User: A greasy methionine sits among glutamates on the helical surface of my target, a chemoreceptor zinc-binding domain-containing protein from Pseudomonadota. What does a nanobody need to bind there?

Target: MSGLSTSAMDKRPFKGKGGSEGMSQWVLEWQHRNARALERVVRDMEAVAQESKRMPGSQWYLYLHSRKDTGQRFLMWRSYGARKHVHVSWDRMKAMLERMDASAREHYEEVNLMAQLLNAKEKAARTALNLANALLEGSEE

Starting nanobody: QLQLVESGGGLVQAGGSMRLSCAASRNIPINRMGWHRQAPGKQRELVARIYFRQTTYADSVKGRFTISRDNTKNTVYLQMNSLKVEDTAVYYCAAFPSSSMRTYWGQGTQVTVSS

Here is the predicted structure of the unmutated complex.
């Protein structure tokens, strides 16, 4: 049974090894759906990060990180600084947002909720994709 | 200066359907867009809102109304099905561009549902 590379989701001829099949079309379809879902989430993450940088008078922006060990992508708040930009927790931002007018505060709150949702959706889609890949790699005749 | 132009309103029989459109005068960065309505003698209320792929609906319209957005045309839509007489109102398009941190409103379009 030929090995399945993690990027081999296109047309690839299967070579049967006599007897039962090593892969299932059900798993391939599931893999494709989650790969596309992950792509869409990452595009939305990039867009939200860009939106956060266009907010007038902003002291903070969302930065799209990648975890080295898993490849997980997630949005985190950073503070603009004279020397360095630093991570800032949402709890600390909430305290500072109390000084802003209600419209601006509500906007930051909605952007943060979207960032939290996108982080959750990325993790879900990545987890499903990893499981699908493991099933495809574990197939033997 | 952002301007919003609604279209698609009018008179419709109860149980019928209608589609509202709202076009922005220029490309709006990723932000919130939505529809509000105001019936005679009542306060303006949220009907539906879309932010990226997330939608919010008033309880009174859930399952009957659908908001959608066409980013290539810079346009937001409200599909209204199973219309009721109590849906009669002026419907306003709303946009909240991130660059201005304020809500922009359209002029409104009348929707009248007759029994």
């Amino acid at each position: 049974m030929s090995g399945l590379s993690t990027s081999a989701m296109d047309k690839r001829p299967f070579k049967g090894k006599g007897g039962s099949e090593g892969m299932s079309q059900w798993v391939l379809e599931w893999q494709h759906r989650n790969a596309r879902a992950l792509e869409r989430v990452v595009r939305d993450m990039e867009a939200v990060a860009q939106e956060s940088k266009r907010m007038p008078g902003s002291q903070w922006y969302l930065y799209l990180h990648s975890r080295k060990d898993t490849g997980q992508r997630f949005l985190m708040w950073r503070s603009y600084g004279a020397r360095k930009h630093v991570h800032v927790s949402w709890d600390r931002m909430k305290a500072m947002l109390e000084r802003m007018d209600a419209s601006a505060r509500e906007h930051y709150e909605e952007v943060n909720l979207m960032a939290q949702l996108l982080n959750a959706k990325e993790k879900a889609a990545r987890t499903a994709l990893n499981l699908a890949n493991a099933l495809l790699e574990g197939s033997e005749e | 200066q952002l301007q919003l132009v609604e279209s698609g309103g009018g008179l419709v029989q109860a149980g019928g359907s209608m589609r509202l459109s709202c076009a922005a005068s220029r490309n709006i960065p990723i932000n919130r867009m939505g529809w509000h309505r105001q019936a005679p003698g009542k306060q303006r209320e949220l009907v539906a809102r879309i932010y990226f792929r997330q939608t919010t609906y008033a309880d009174s319209v859930k399952g009957r109304f659908t908001i959608s957005r066409d980013n290539t045309k810079n346009t937001v839509y409200l599909q209204m099905n199973s219309l009721k007489v109590e849906d009669t109102a002026v419907y306003y398009c709303a946009a909240f561009p991130s660059s201005s941190m304020r809500t922009y409103w359209g002029q409104g379009t009348q929707v009248t549902v007759s029994s």

Advisor: We can compare each mutant with the baseline, the best design so far. Every structure and effect here comes from a prediction model, and no binding has been measured. Numbering runs sequentially along each chain, with no antibody scheme.

User: Take R to K at position 32, in CDR1. The arginine rests against target E110 and forms a salt bridge with it. Does this mutant bind less well than the start?

Advisor: No, it is predicted to bind far better, and it becomes the baseline. K32 keeps the salt bridge and adds a hydrogen bond to target H107, while binder F52 and R53 gain packing against target E51 and D44, respectively. The shorter lysine probably places its charge where it can serve both partners.

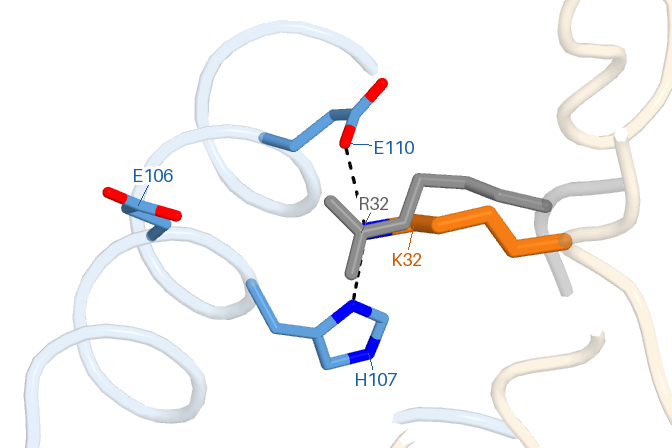
R to K at position 32 beside target E106, H107 and E110, with the old side chain gray, the new one orange and target residues blue. Throughout, dashed lines are the polar contacts of just the one model drawn; the discussion ignores those that don't recur across predictions.

User: In CDR2, F52 lies against target A47, V48, E51 and M114. Is F to V at position 52 an upgrade or a downgrade?

Advisor: A large predicted downgrade. The nanobody can no longer be placed reliably. Valine is probably too short to reach across this mostly nonpolar patch.

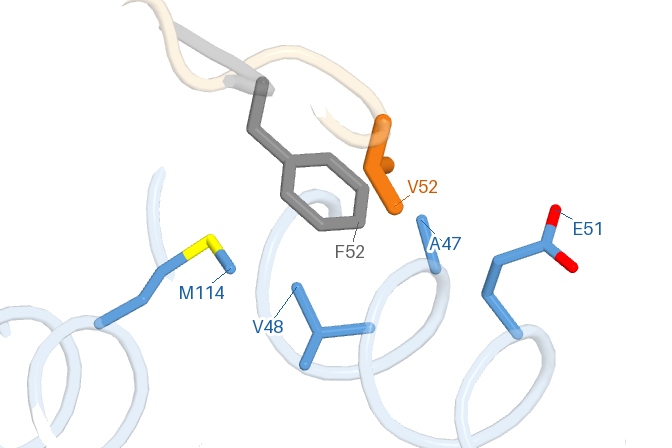
F to V at position 52, with target A47, V48, E51 and M114.

User: S99 in CDR3 only grazes target R54 and P56. Which direction does binding move with S to L at position 99?

Advisor: Sharply downward in the prediction, with no clear binding arrangement. Leucine may be too bulky for this turn of the loop.

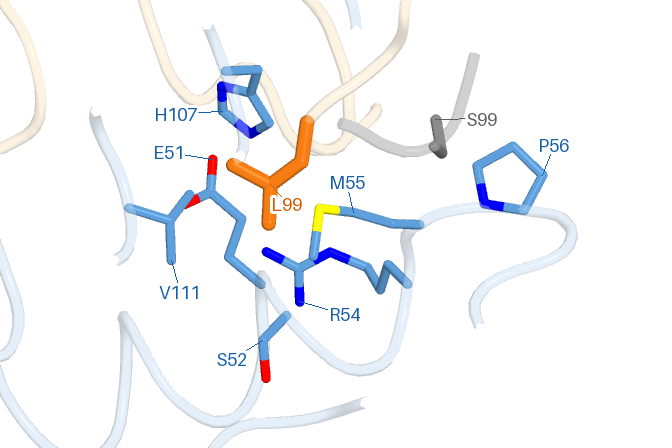
S to L at position 99, overlaid on the baseline pose near target R54, M55 and P56.

User: R53 in CDR2 touches target R40 and D44, forming a salt bridge with D44 despite the like charge of target R43 nearby. Is R to K at position 53 harmful or helpful?

Advisor: Very harmful, according to the model, which finds no dependable fit. The charge is unchanged, so arginine's reach and broad hydrogen-bonding tip are probably what matter.

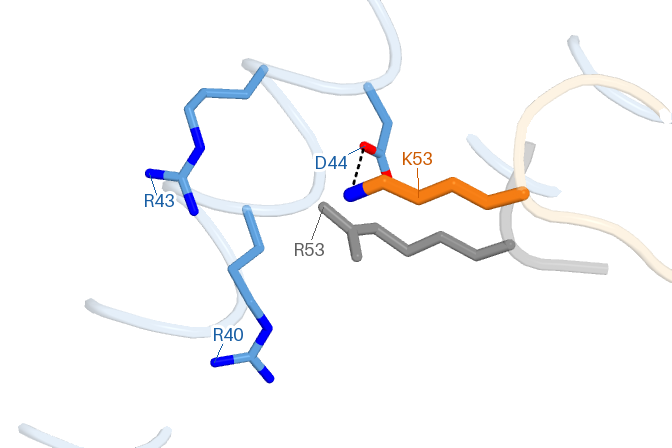
R to K at position 53, with target R40, R43 and D44.

User: Verdict on R to Y at position 53 together with S to M at position 98? R53 pairs with target D44, and S98 in CDR3 touches target E51.

Advisor: Strongly detrimental to predicted binding. The nanobody shifts: Y53 meets target K121, while M98 lies against target V48, E51, S52 and V111 and makes a backbone hydrogen bond to H107. Binder R26 gains a salt bridge to target E51 but presses against the like-charged target R54.

Meanwhile, binder P29 leaves target R54, K32 loses its hydrogen bond to target H107, and R49 loses its salt bridge to target E110. The new contacts apparently cannot replace the old, though neither mutation can be blamed alone.

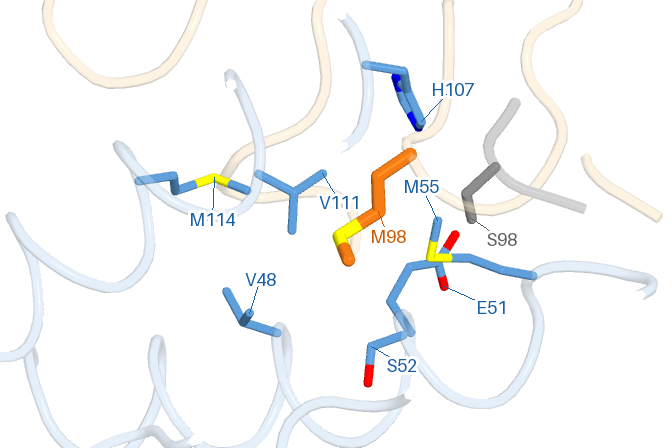
S to M at position 98, with target V48, E51, S52, H107 and V111.

User: Describe the consequence of S to H at position 98, replacing that same serine against target E51.

Advisor: Decline. The predicted drop is steep, and the nanobody's placement becomes uncertain. A ring may not fit where serine tucks in.

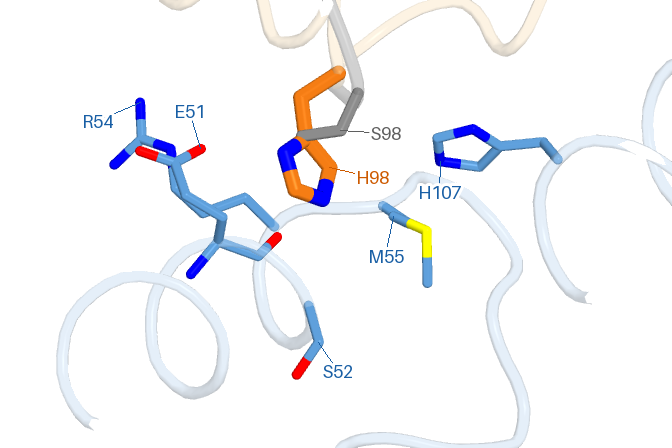
S to H at position 98, with target E51, R54, M55 and H107.

User: F96 in CDR3 leans on target H107. With F to D at position 96, does the mutant bind less well than the baseline?

Advisor: Yes, far less well in the model. D96 makes no lasting target contact, binder K32 loses its hydrogen bond to target H107, and binder S98 leaves target E51. The phenyl ring probably supports its neighbours in a way a small, charged group cannot.

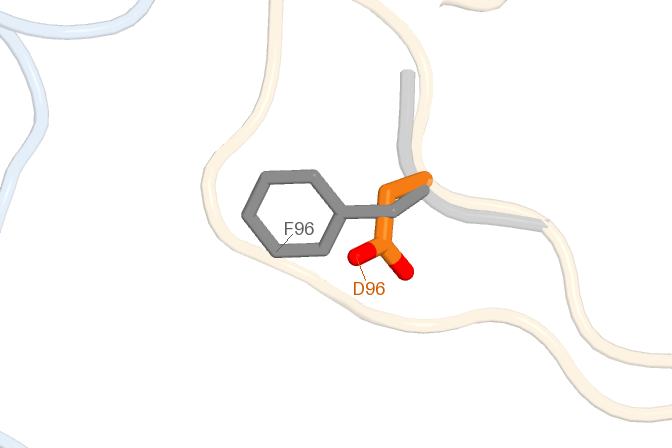
F to D at position 96, with the old binder overlaid on the new pose and no target residue close enough to draw.

User: Consider F to L at position 52 plus R to E at position 102. F52 covers target A47, V48, E51 and M114, while R102 in CDR3 has no consistent target contact. Upgrade or downgrade?

Advisor: A predicted upgrade, and both mutations join the baseline. L52 sits against target D44 and M114, and E102 has no steady partner on the target. Binder P29 and M101 lose contact with target R54 and M55, respectively. The contacts don't explain the gain, and the two mutations' effects can't be separated.

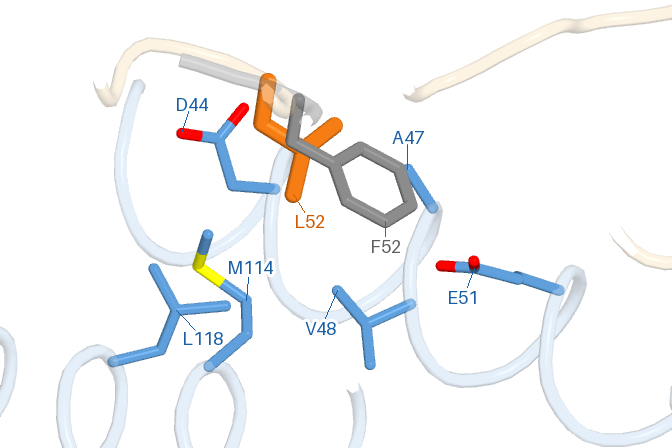
F to L at position 52, with target D44, A47, V48, E51 and M114.

User: Binder Y51, in CDR2, hydrogen-bonds to target E51 and nestles against it, E110 and M114. Which way does binding move with Y to P at position 51?

Advisor: Far downward, as computed, and no convincing complex emerges. Proline removes both ring and hydroxyl, and may also distort the backbone.

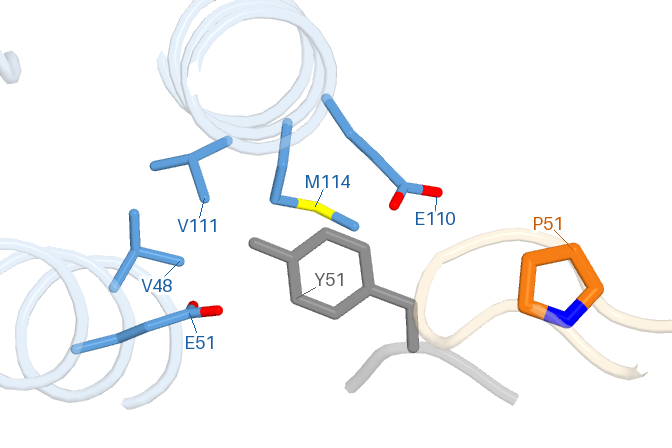
Y to P at position 51, overlaid on the baseline pose near target E51, E110 and M114.

User: Is R to Y at position 53 harmful or helpful on its own? The arginine still touches target R40 and bridges to D44.

Advisor: Very harmful, the prediction suggests, leaving no well-defined binding position. A neutral tyrosine cannot form that salt bridge, which is a likely cause.

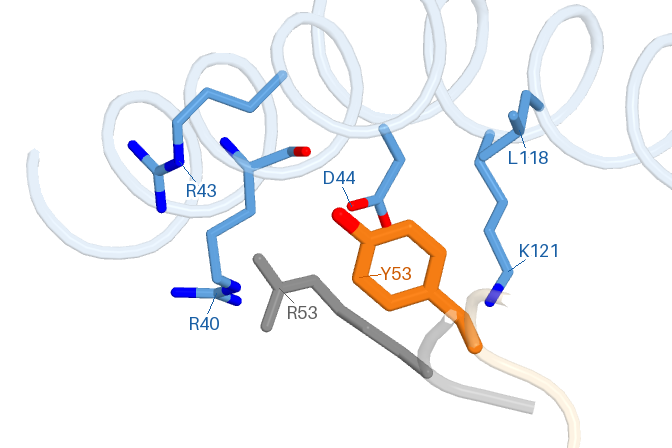
R to Y at position 53, overlaid on the baseline pose near target R40, R43, D44 and K121.

User: N31 in CDR1 touches target E51 and hydrogen-bonds to it. Verdict on N to F at position 31?

Advisor: Heavily detrimental in the model, which cannot settle on a placement. Phenylalanine probably crowds the glutamate while offering it no hydrogen bond.

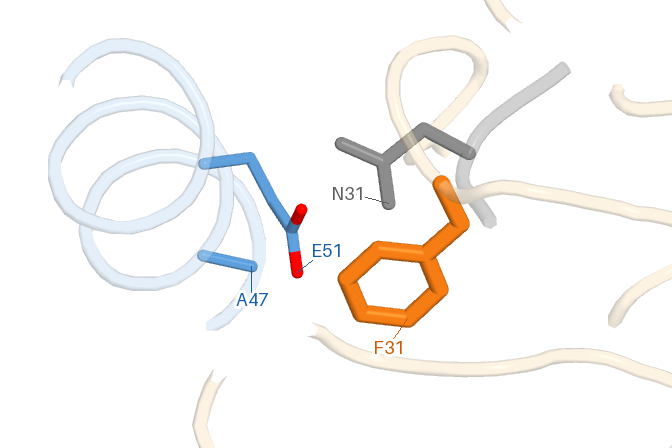
N to F at position 31, with target A47 and E51.

User: A verdict on Y to H at position 51, where the tyrosine bonds to target E51 and contacts E110 and M114?

Advisor: Decline. The expected loss is large, with no trustworthy fit. Histidine is aromatic and can donate a hydrogen bond, but it is probably too short to span these partners.

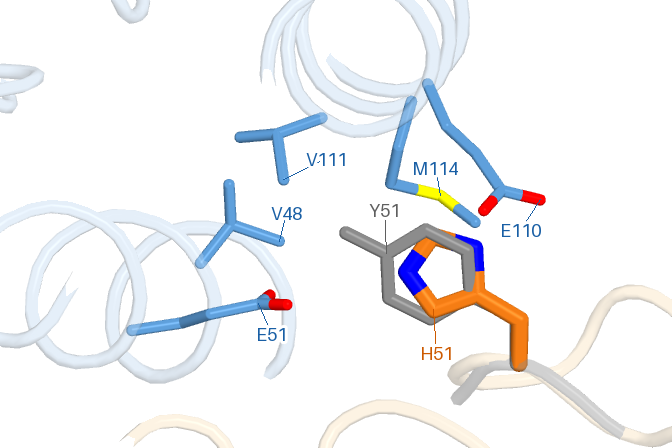
Y to H at position 51, overlaid on the baseline pose near target E51, E110 and M114.

User: R49 in CDR2 forms a salt bridge with target E110. Does the mutant with R to K at position 49 bind less well?

Advisor: No, it is predicted to bind about as well, and the baseline keeps R49. K49 makes the same salt bridge, so positive charge seems to be enough here.

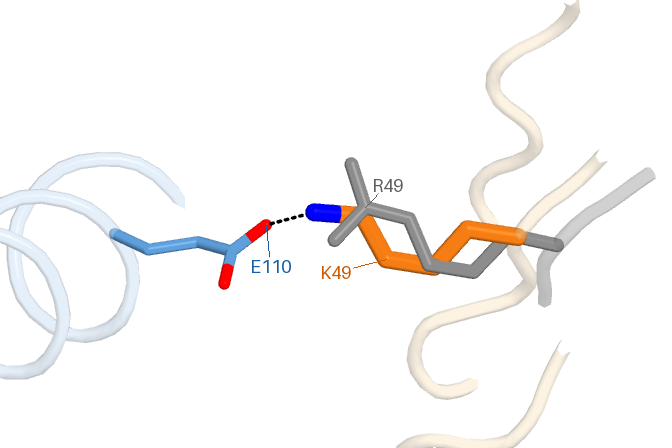
R to K at position 49, with target E110.

User: How about R to K at position 53 with Q to N at position 54? R53 meets target R40 and D44, and its CDR2 neighbour Q54 lies on target M114 and L117. Upgrade or downgrade?

Advisor: A major computed downgrade, with the binding geometry unresolved. Both side chains get shorter, but K53 alone is already damaging on an earlier baseline, so this says little about N54.

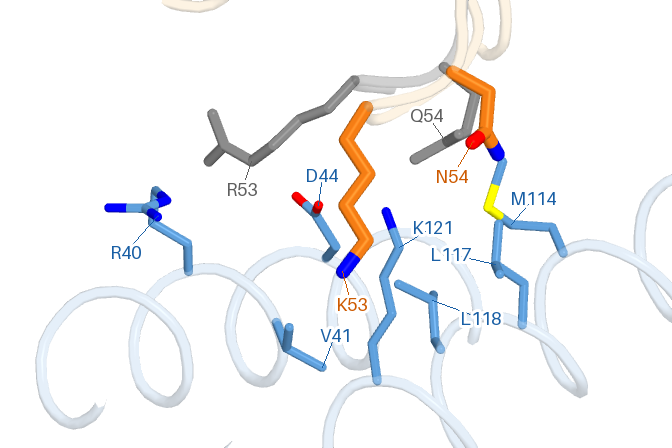
R to K at position 53 and Q to N at position 54, overlaid on the baseline pose near target R40, D44, M114 and L117.

User: In this baseline, S98 touches target E51 and its backbone hydrogen-bonds to target H107. Where does binding go with S to K at position 98?

Advisor: Steeply downward in the prediction, without a reliable docking position. Lysine could in principle pair with the glutamate, but as with histidine and perhaps methionine, size seems to be the obstacle.

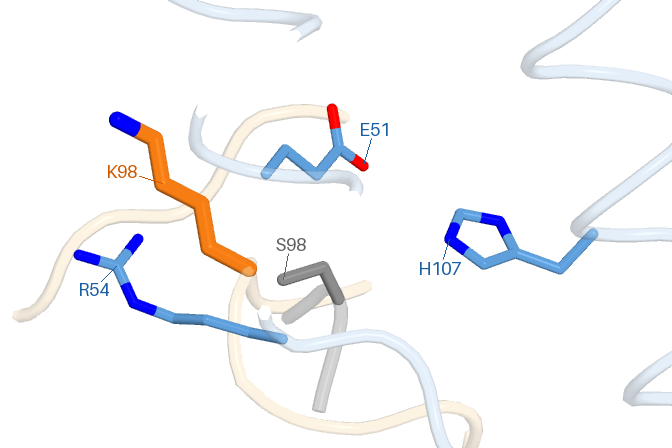
S to K at position 98, with target E51, R54 and H107.

User: Is R to K at position 53, alone on the current baseline, harmful or helpful? R53 bridges to target D44 beside R40 and R43.

Advisor: Again very harmful to predicted binding, and the complex is poorly defined. The apparent need for arginine's reach and shape persists with binder L52 and E102 present.

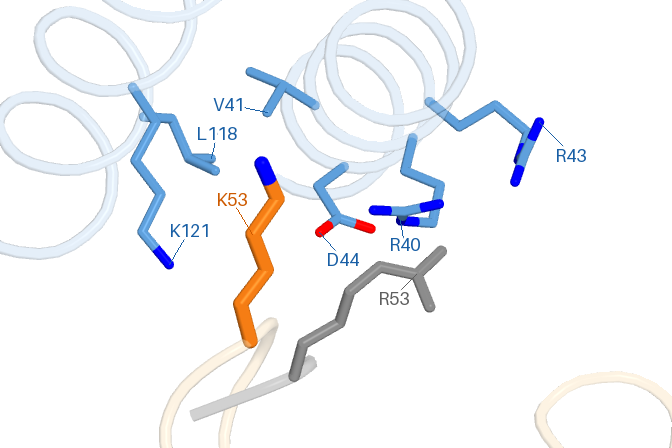
R to K at position 53, overlaid on the baseline pose near target R40, R43 and D44.

User: Verdict on L to I at position 52 with R to K at position 53? L52 contacts target D44 and M114, and R53 holds its bridge to D44.

Advisor: Severely detrimental, as modelled, with no credible placement. The lysine could account for the whole loss, so isoleucine's own effect is unknown.

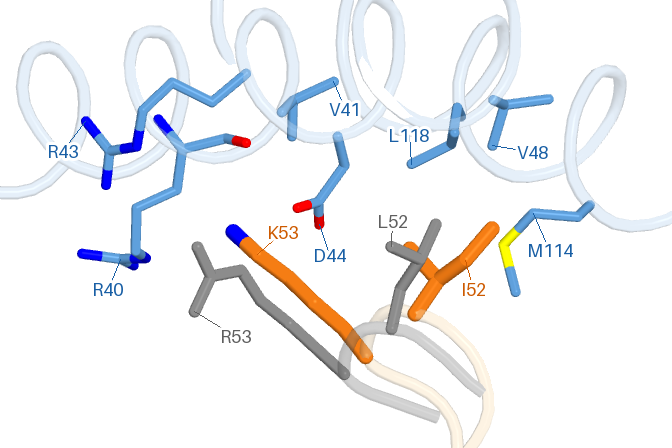
L to I at position 52 and R to K at position 53, overlaid on the baseline pose near target R40, D44, V48 and M114.

User: P97 in CDR3 has no persistent contact with the target. What follows from P to V at position 97?

Advisor: Improvement. The predicted gain makes this mutant the baseline. V97 has no steady target contact either, but binder P29 returns to target R54 and binder M101 to target M55. Releasing proline's backbone constraint may let the loops settle more closely.

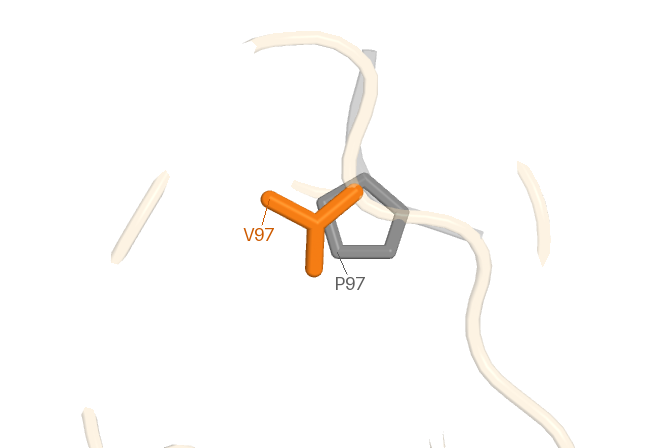
P to V at position 97, with no target residue close enough to draw.

User: Which design comes out best overall?

Advisor: The one carrying R to K at position 32, F to L at position 52, P to V at position 97 and R to E at position 102. It is predicted to bind far better than the start, and its interface is modelled with confidence.

Its sequence: QLQLVESGGGLVQAGGSMRLSCAASRNIPINKMGWHRQAPGKQRELVARIYLRQTTYADSVKGRFTISRDNTKNTVYLQMNSLKVEDTAVYYCAAFVSSSMETYWGQGTQVTVSS

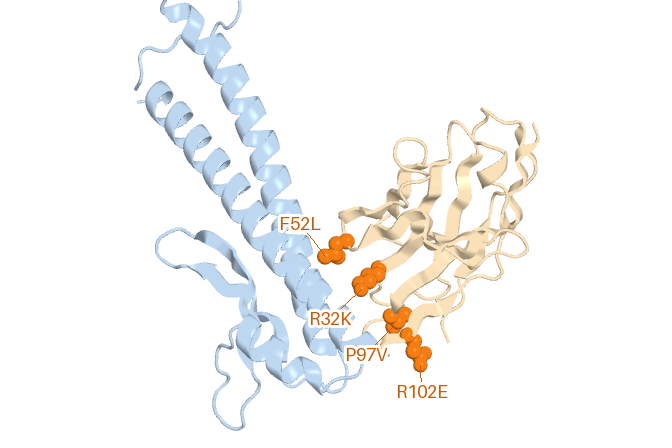
The whole final complex, with the target pale blue, the binder pale orange and the side chains that differ from the start as orange spheres.

User: So what does this target want from a binder?

Advisor: The predictions favor a well-matched partner for each of the site's main acidic residues. Target E110 takes positive charges from binder positions 32, where lysine is preferred, and 49, where lysine or arginine serves. Target D44 calls for arginine at position 53. Target E51 takes hydrogen bonds from binder N31 and Y51.

Around these, the favored design covers target M114 with Y51, L52 and Q54, sets the F96 ring against target H107, and lays M101 across target M55, P56, H107 and Y108. Within CDR3, valine is preferred to proline at position 97, and small serines suit 98 and 99.

The predictions argue against extra bulk at binder positions 31, 98 and 99, proline or histidine at 51, valine at 52, lysine or tyrosine at 53, and aspartate at 96. Even a conservative swap depends on its surroundings: arginine to lysine is predicted to help greatly at 32, change little at 49 and cost heavily at 53.